# Shaping a minibinder interface against a bacterial DUF6917 protein

The target was a bacterial DUF6917 domain-containing protein. Its binding site combined β-strands bearing hydrophobic and acidic side chains with neighbouring loops.

Target sequence: MSDPYAKGMLRVHPYAKKKDVVGELVAILEGKLENRGLQLIKPISRALAEDEIHEIIVTDETDAGPGKQVNRIAYLAFFEVKGGGVIVAGDPVFLKGKLLGHIAGFDETHMPNHINIVIKSEERQSGVSIGAEIGQQLLIKSPD

The starting design was a 63-residue minibinder: MEDIITVKVSPEGLSLEKLREILEQLLSDTNEPIEVEILPSDDEELYEEFKELIKEVFEEYNQ

In silico complex, binder last:
Amino acid sequence: MSDPYAKGMLRVHPYAKKKDVVGELVAILEGKLENRGLQLIKPISRALAEDEIHEIIVTDETDAGPGKQVNRIAYLAFFEVKGGGVIVAGDPVFLKGKLLGHIAGFDETHMPNHINIVIKSEERQSGVSIGAEIGQQLLIKSPD
Amino acid sequence: MEDIITVKVSPEGLSLEKLREILEQLLSDTNEPIEVEILPSDDEELYEEFKELIKEVFEEYNQ
Repeated sequence: MSDPYAKGMLRVHPYAKKKDVVGELVAILEGKLENRGLQLIKPISRALAEDEIHEIIVTDETDAGPGKQVNRIAYLAFFEVKGGGVIVAGDPVFLKGKLLGHIAGFDETHMPNHINIVIKSEERQSGVSIGAEIGQQLLIKSPD
Repeated sequence: MEDIITVKVSPEGLSLEKLREILEQLLSDTNEPIEVEILPSDDEELYEEFKELIKEVFEEYNQ
């Protein structure tokens, strides 16, 4: 029998850490859609650079992940990257130190240097609903 | 009710260039109506520039 993680699970280095990505909220959103049809891309990672503007979208769909379509969403915020790095599906996302959820995947638009970062959370709340404010720190860390 | 996406922005820390990026992203990515709220600012000139840019972007999008 092949090794139980032959599909490359052993290539994941659980003790390897990547640099935290730091963002600052620059726009706060309110809105929910039940049938958005958001197609997450198959790649599991994206590199973010300082000064880029990206969007956080929340879903409560348990099957959300790379390559999946997501329908139930809430809009959370736009943030400006203050400390760049690589973000990966599964990474925990924090706002003011509180866990919002984990990256489910990414949606790319026709606009260059911009992505929608979809996070998975048990509660599908928009930025206004959770009391998000412009200037608050967003932190995307390695999973632990 | 109609699904409306509200976006709150502030002249206190967001450039006009980045405001345009946010608006164009929202308008290109969704078919829902977008409502923009500009938070209060002591910089009256920048506040008015925000208003004018928002009008310009919406006019361009609706053409």

All structures and binding effects were computed rather than measured, and are at best reasonable guesses.

The binder's first strand paired with the target backbone at Ile28 and Glu30, while its first helix lay across target Ile53 and Phe78. Each mutant was made from, and compared with, the best design so far.

## The first helix and the loops it faced

Carrying Met1Asn, Lys8Ile, Leu14Ile and Gln25Val, the complex was predicted to be more stable than with the starting design. On the helix, Gln25 had hydrogen-bonded to target Thr109, His114 and Asn116. Valine gave up those bonds but lay against target Phe78, Met111 and His114, plausibly suiting this largely nonpolar patch. On the strand, Ile8 kept the backbone pairing and exchanged contact with target Val128 for Ile28. Ile14 still met target Val26, and Asn1 made no lasting contact. No edit could be credited alone, and all four were carried forward.

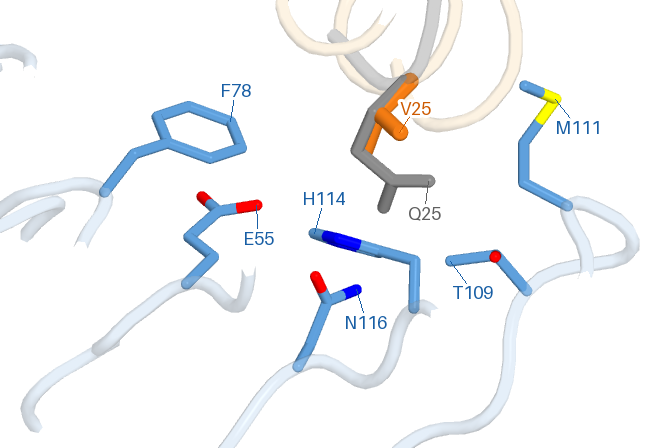
Gln25Val beside target Phe78, Met111 and His114, with the old side chain gray, the new one orange and target residues blue. Each close-up shows one of several predicted models, with close polar atoms joined by dashes; the text follows the consensus of the predictions, so the two can differ.

Ile5Val, Val25His, Ser28Arg and Ile54Val together did not move predicted binding. His25 hydrogen-bonded to target Glu55, His114 and Asn116, and Arg28 reached target His110 and Met111. Val5 still met target Tyr75, while Val54 lay outside the interface. The cost of burying polar groups may have offset the new bonds, and the edits were set aside.

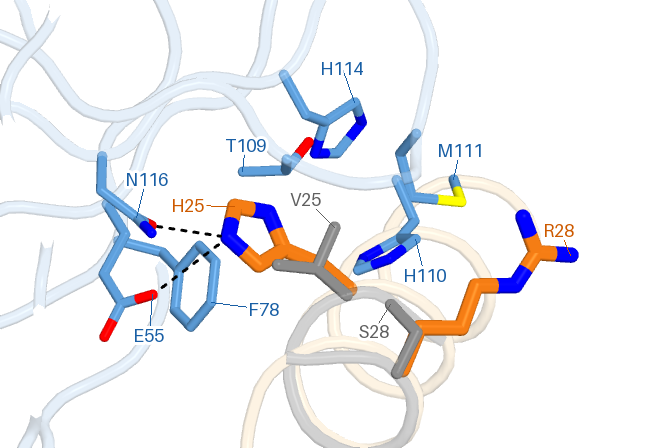
Val25His and Ser28Arg near target Glu55, His110, Met111 and His114.

For Ile14Leu with Glu21Met, the predicted outcome was unchanged affinity. Met21 retained the helix's contact with target Ile53 and added His114, but binder Lys18 lost its hydrogen bond to target Asp51, perhaps cancelling any benefit. Leucine met target Val26 as isoleucine had. Neither edit was kept.

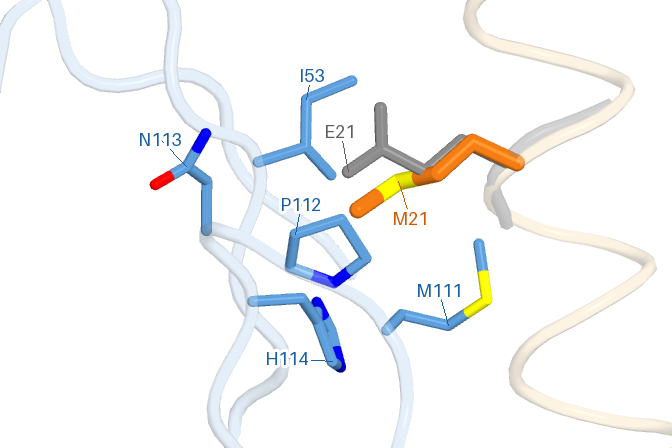
Glu21Met near target Ile53 and His114.

The modelled complex suggested that Ile5Val, Val25His, Asp29Ser and Leu53Thr did not change binding. His25 again bonded to target Glu55 and Asn116. Ser29 kept the backbone bond to target Arg36 and removed a negative charge near target Glu55, but lost contact with Thr109 and Asn116. Thr53 lay away from the target. Gains and losses may have balanced, and the mutant was not retained.

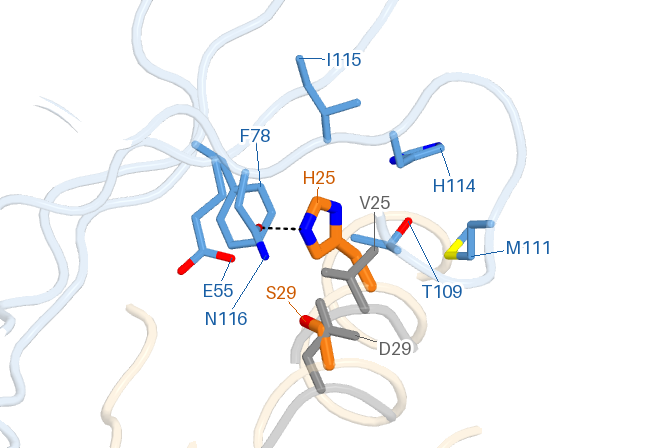
Val25His and Asp29Ser near target Glu55, Thr109 and Asn116.

The model suggested that Ser28Tyr with Asp29Thr did not affect recognition of the target. Tyr28, like the serine, found no stable partner. Thr29 preserved contacts with target Arg36 and Thr109 while shedding both the bond to Asn116 and the likely repulsion from Glu55. The best design so far stood.

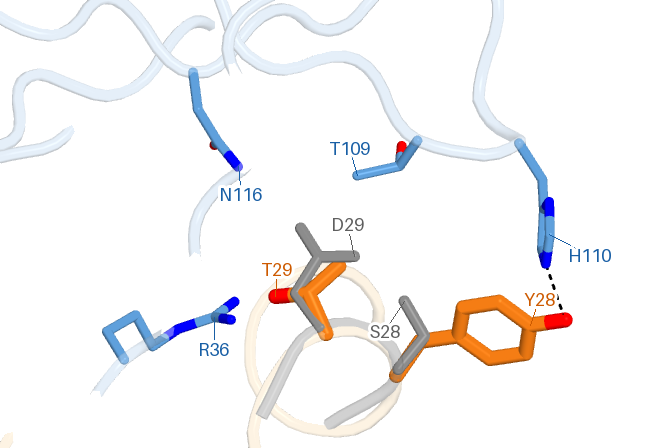
Ser28Tyr and Asp29Thr near target Arg36, Thr109, His110 and Asn116.

With Ser28Tyr and Glu52Arg, the modelled complex appeared more stable. This time Tyr28 rested against target His110, and the retained binder Asp29 hydrogen-bonded to that histidine's side chain and backbone. The two may have cooperated in holding this loop, although a contribution from Arg52, on the second helix and without steady target contact, could not be excluded. Both edits were carried forward.

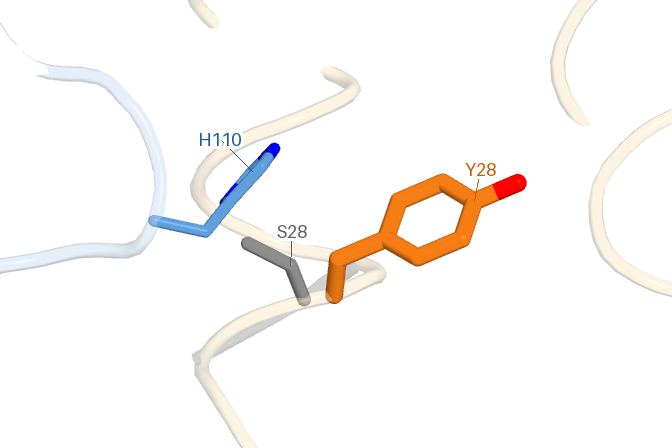
Ser28Tyr beside target His110.

Asp3Tyr, Ser10Tyr, Val25Tyr and Asp29Tyr together greatly impaired predicted binding. In the binder's loops, Tyr3 and Tyr10 gained contact with target Lys32 and Ile134, respectively. However, Tyr29 lost the hydrogen bonds to target Arg36 and His110, Tyr25 left target Met111, and packing loosened elsewhere along the helix. The rings may have been too bulky for this face, and the edits were discarded.

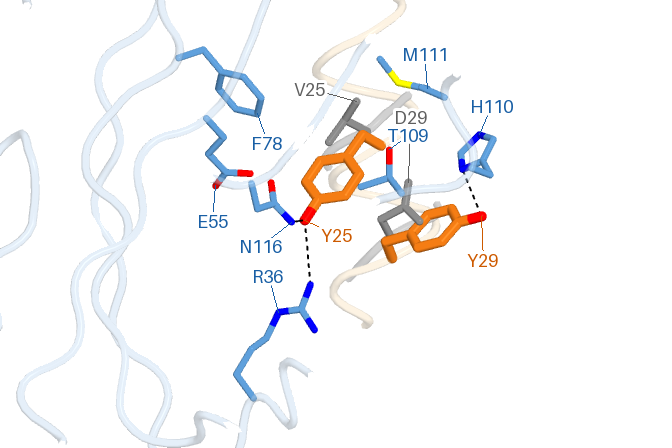
Val25Tyr and Asp29Tyr near target Arg36, Phe78, His110 and Met111.

## The acidic rim and the strand edge

For Lys18Phe with Glu24Trp, the prediction was a large loss of affinity. Early in the helix, Lys18 had formed a salt bridge with target Glu80 and a hydrogen bond to the backbone of target Asp51. Phenylalanine kept the packing but could supply neither bond, a likely cost despite Trp24 settling against target Met111. Both edits were dropped.

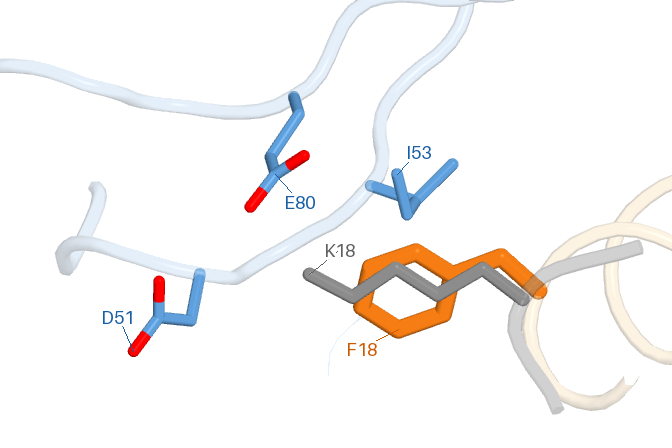
Lys18Phe near target Asp51, Ile53 and Glu80.

Modelling suggested that Ile5Trp with Glu32Leu loosened binding severely. Trp5 still met target Tyr75, but loop residue Leu32 only grazed target Leu33, and the distant binder Lys18 lost both polar links. A large ring on the strand may have shifted the whole binder. The pair was not kept.

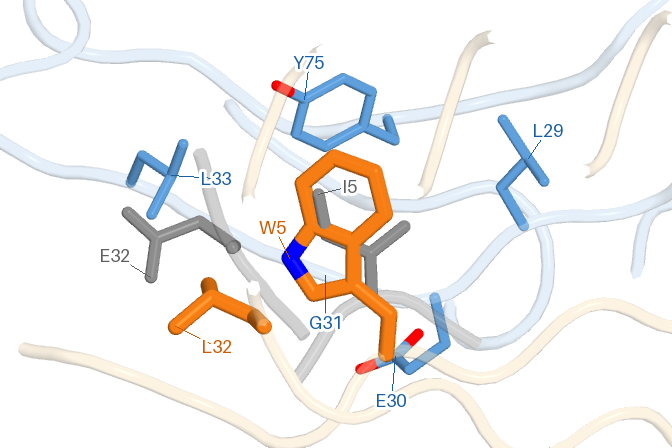
Ile5Trp and Glu32Leu near target Leu33 and Tyr75.

In the model, Ile8Met, Lys18Tyr, Glu21Ile and Thr30Ser hindered recognition. Tyr18 hydrogen-bonded to target Asp51 and Glu80 but lacked the charge for a salt bridge. Met8 lost its packing against target Ile28, and Ile21 lost target Ile53, while Ser30 remained peripheral. Any of these losses could have mattered, and none of the edits was retained.

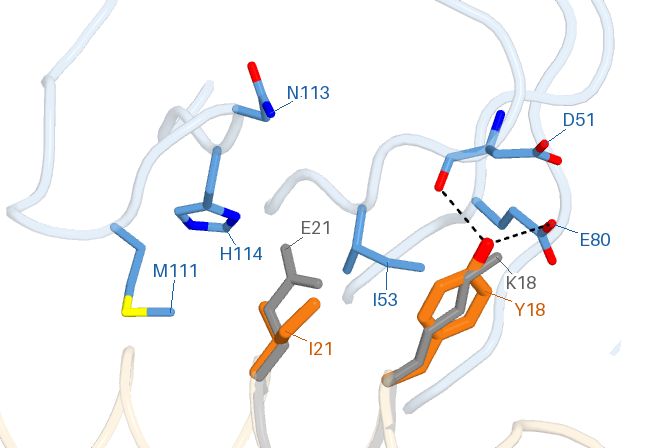
Lys18Tyr and Glu21Ile near target Asp51, Ile53 and Glu80.

## The hydrophobic centre and its borders

Carrying Ile22Phe and Leu39Asn, the predicted complex appeared far less stable. Phe22 kept target Ile53 and Phe78 and reached Ala27, but binder Val25 and Leu26 lost target Phe78 and Leu29, respectively, as though the ring had propped up the helix. Asn39, marginal to the interface, might also have disturbed the binder's fold. Both were rejected.

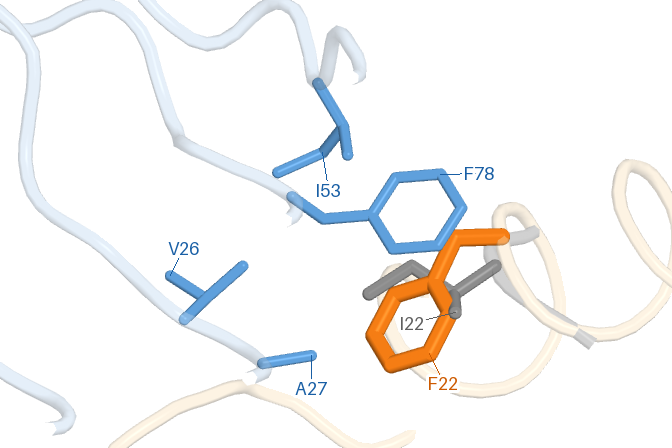
Ile22Phe near target Ala27, Ile53 and Phe78.

Asp29Thr with Glu32Leu left predicted binding about where it was. Thr29 held target Arg36 and Thr109, and Leu32 met target Leu33 as glutamate had. Binder residues 28 and 29 both let go of target His110 without evident cost, which the contacts did not explain. The edits were not adopted, but tolerance of Leu32 pointed to Trp5 as the likelier cause of the earlier loss.

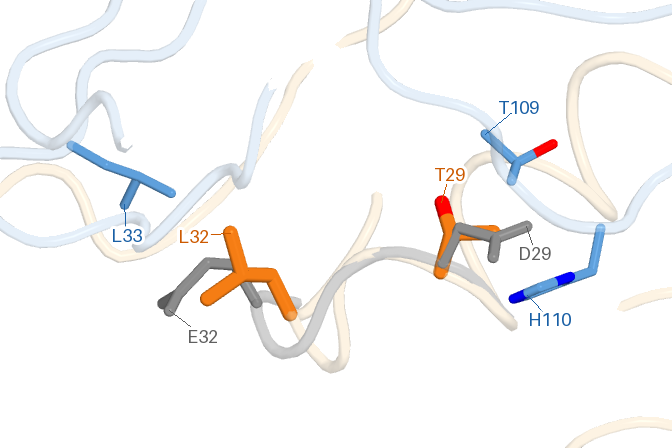
Asp29Thr and Glu32Leu near target Leu33, Thr109 and His110.

For Val25Ser with Leu26Thr, the computed outcome was a large loss of affinity. Ser25 kept target Phe78 but lost Met111 and His114, while Thr26 lost target Leu29 and scarcely reached Phe78. These smaller, polar side chains probably left the hydrophobic centre poorly covered, and they were discarded.

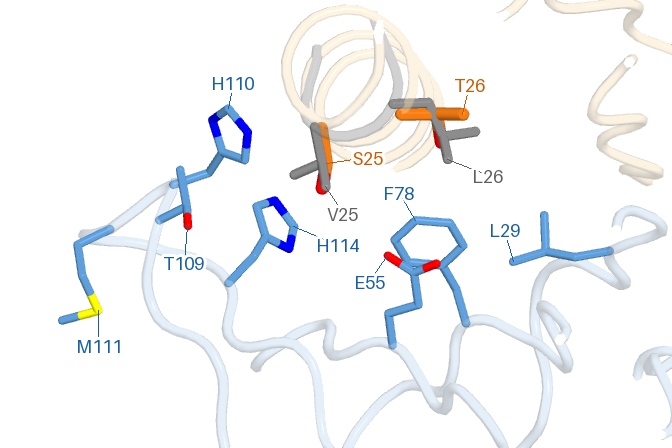
Val25Ser and Leu26Thr near target Leu29, Phe78, Met111 and His114.

The modelled complex suggested that Thr6Ile, Val9Tyr, Glu21Val and Leu26Met greatly loosened binding. On the strand, Tyr9 pressed against target Ile134 and Ile6 lost the backbone bond to target Glu30. On the helix, Val21 lost target Met111, and Met26 traded target Leu29 for Tyr75. Disturbed strand pairing was one plausible cause, and the best design so far remained.

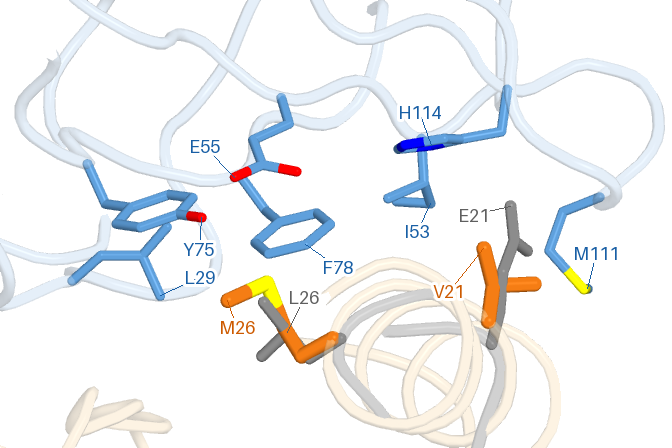
Leu26Met and Glu21Val near target Leu29, Ile53, Tyr75 and Phe78.

Val25Thr with Thr30Asp was predicted to hinder recognition. Thr25, though shaped like valine, lost target Met111. Loop residue 30, previously peripheral, gained a salt bridge with target Arg36 but brought its charge close to target Glu55 and Asp107, where repulsion may have outweighed the attraction. Neither edit was kept.

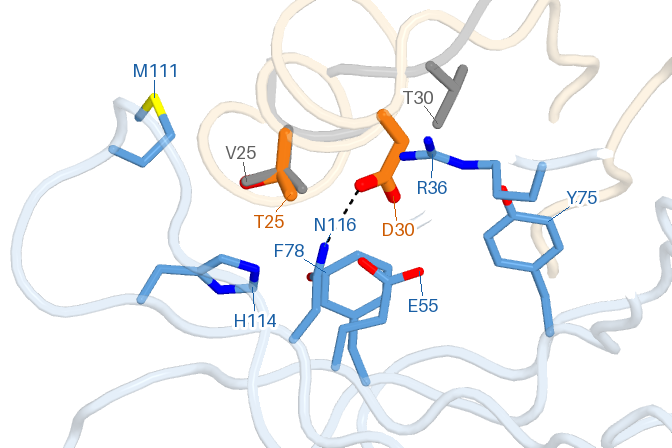
Val25Thr and Thr30Asp near target Arg36, Glu55, Phe78 and Met111.

With Ile22Tyr and Val25Asn, the computed complex appeared much less stable. Tyr22 extended to target Met111 and His114, while Asn25 left target Phe78 and hydrogen-bonded to Thr109. Crowding at one position and polarity at the other may both have unseated the helix. The pair was dropped.

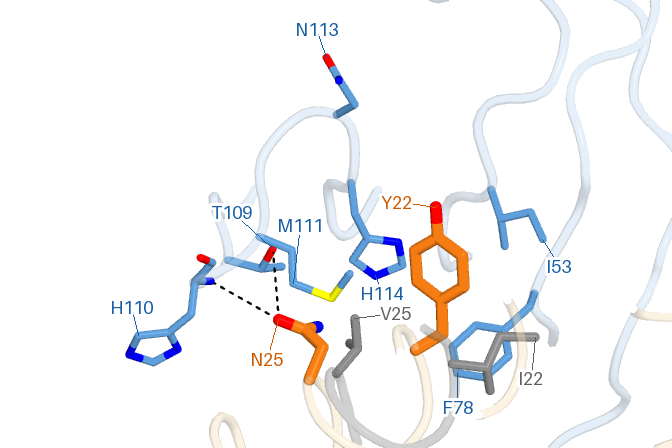
Ile22Tyr and Val25Asn near target Phe78, Thr109, Met111 and His114.

Asp3Ile with Val25Asn impaired predicted binding. Ile3 touched target Leu33 as aspartate had, whereas Asn25 retained only target Phe78 among valine's partners, making it the likelier cause. The smaller loss than in the preceding mutant suggested that Tyr22 had added its own penalty. These edits were also set aside.

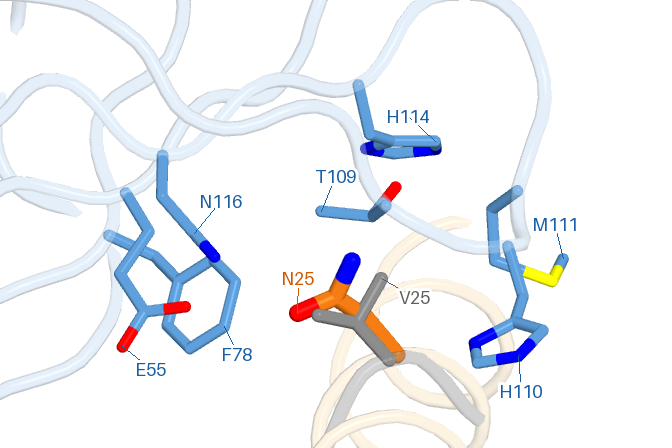
Val25Asn near target Phe78, Met111 and His114.

For Ile14Arg with Glu21Asp, the predicted outcome was a loss of affinity. Arg14 stayed on target Val26 and gained a salt bridge with target Glu24. However, the shorter Asp21 lost target Ile53 and only brushed Met111, and binder Lys18 lost its bond to target Asp51. The new ion pair apparently did not compensate, and neither edit was retained.

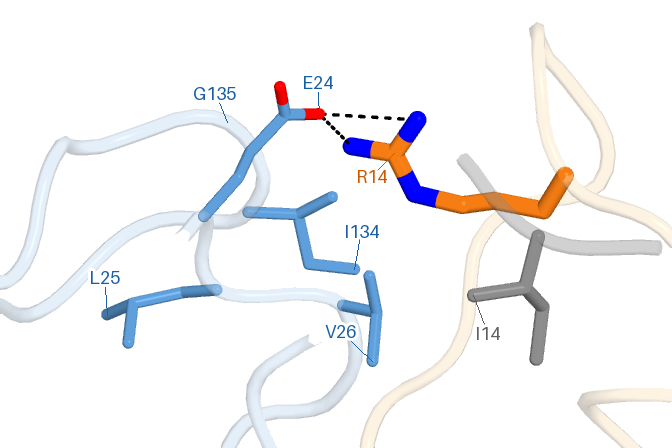
Ile14Arg near target Glu24 and Val26.

## The interface as a whole

The best design overall carried Met1Asn, Lys8Ile, Leu14Ile, Gln25Val, Ser28Tyr and Glu52Arg. Its interface was modelled with confidence, and it was predicted to bind better than the starting design.

Final sequence: NEDIITVIVSPEGISLEKLREILEVLLYDTNEPIEVEILPSDDEELYEEFKRLIKEVFEEYNQ

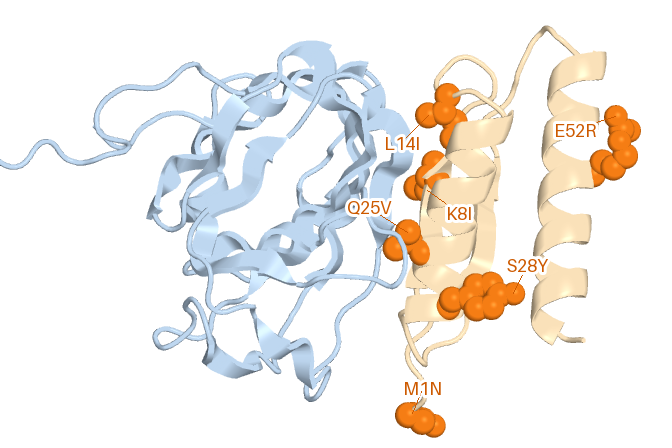
The final complex, with the target pale blue, the binder pale orange and side chains that differ from the start as orange spheres.

The predictions favoured a binder strand paired with the target through residues 6 and 8, with aliphatic side chains at 5, 7, 8 and nearby 14. Beside it, they favoured a helix placing Ile22, Val25 and Leu26 around target Phe78, with histidine a tolerated alternative at 25. At one end of that helix, they preferred Lys18 facing target Asp51 and Glu80, and a long side chain, glutamate or methionine, at 21. At the other, Tyr28 and Asp29 suited target His110, although threonine was tolerated at 29.

Because edits came in groups, the features to avoid were inferred rather than isolated. The predictions disfavoured mutants with aromatic rings at binder positions 5, 18, 22 or 29, tyrosine at 25, small polar residues at 25 or 26, an acid at 30, or broken strand pairing.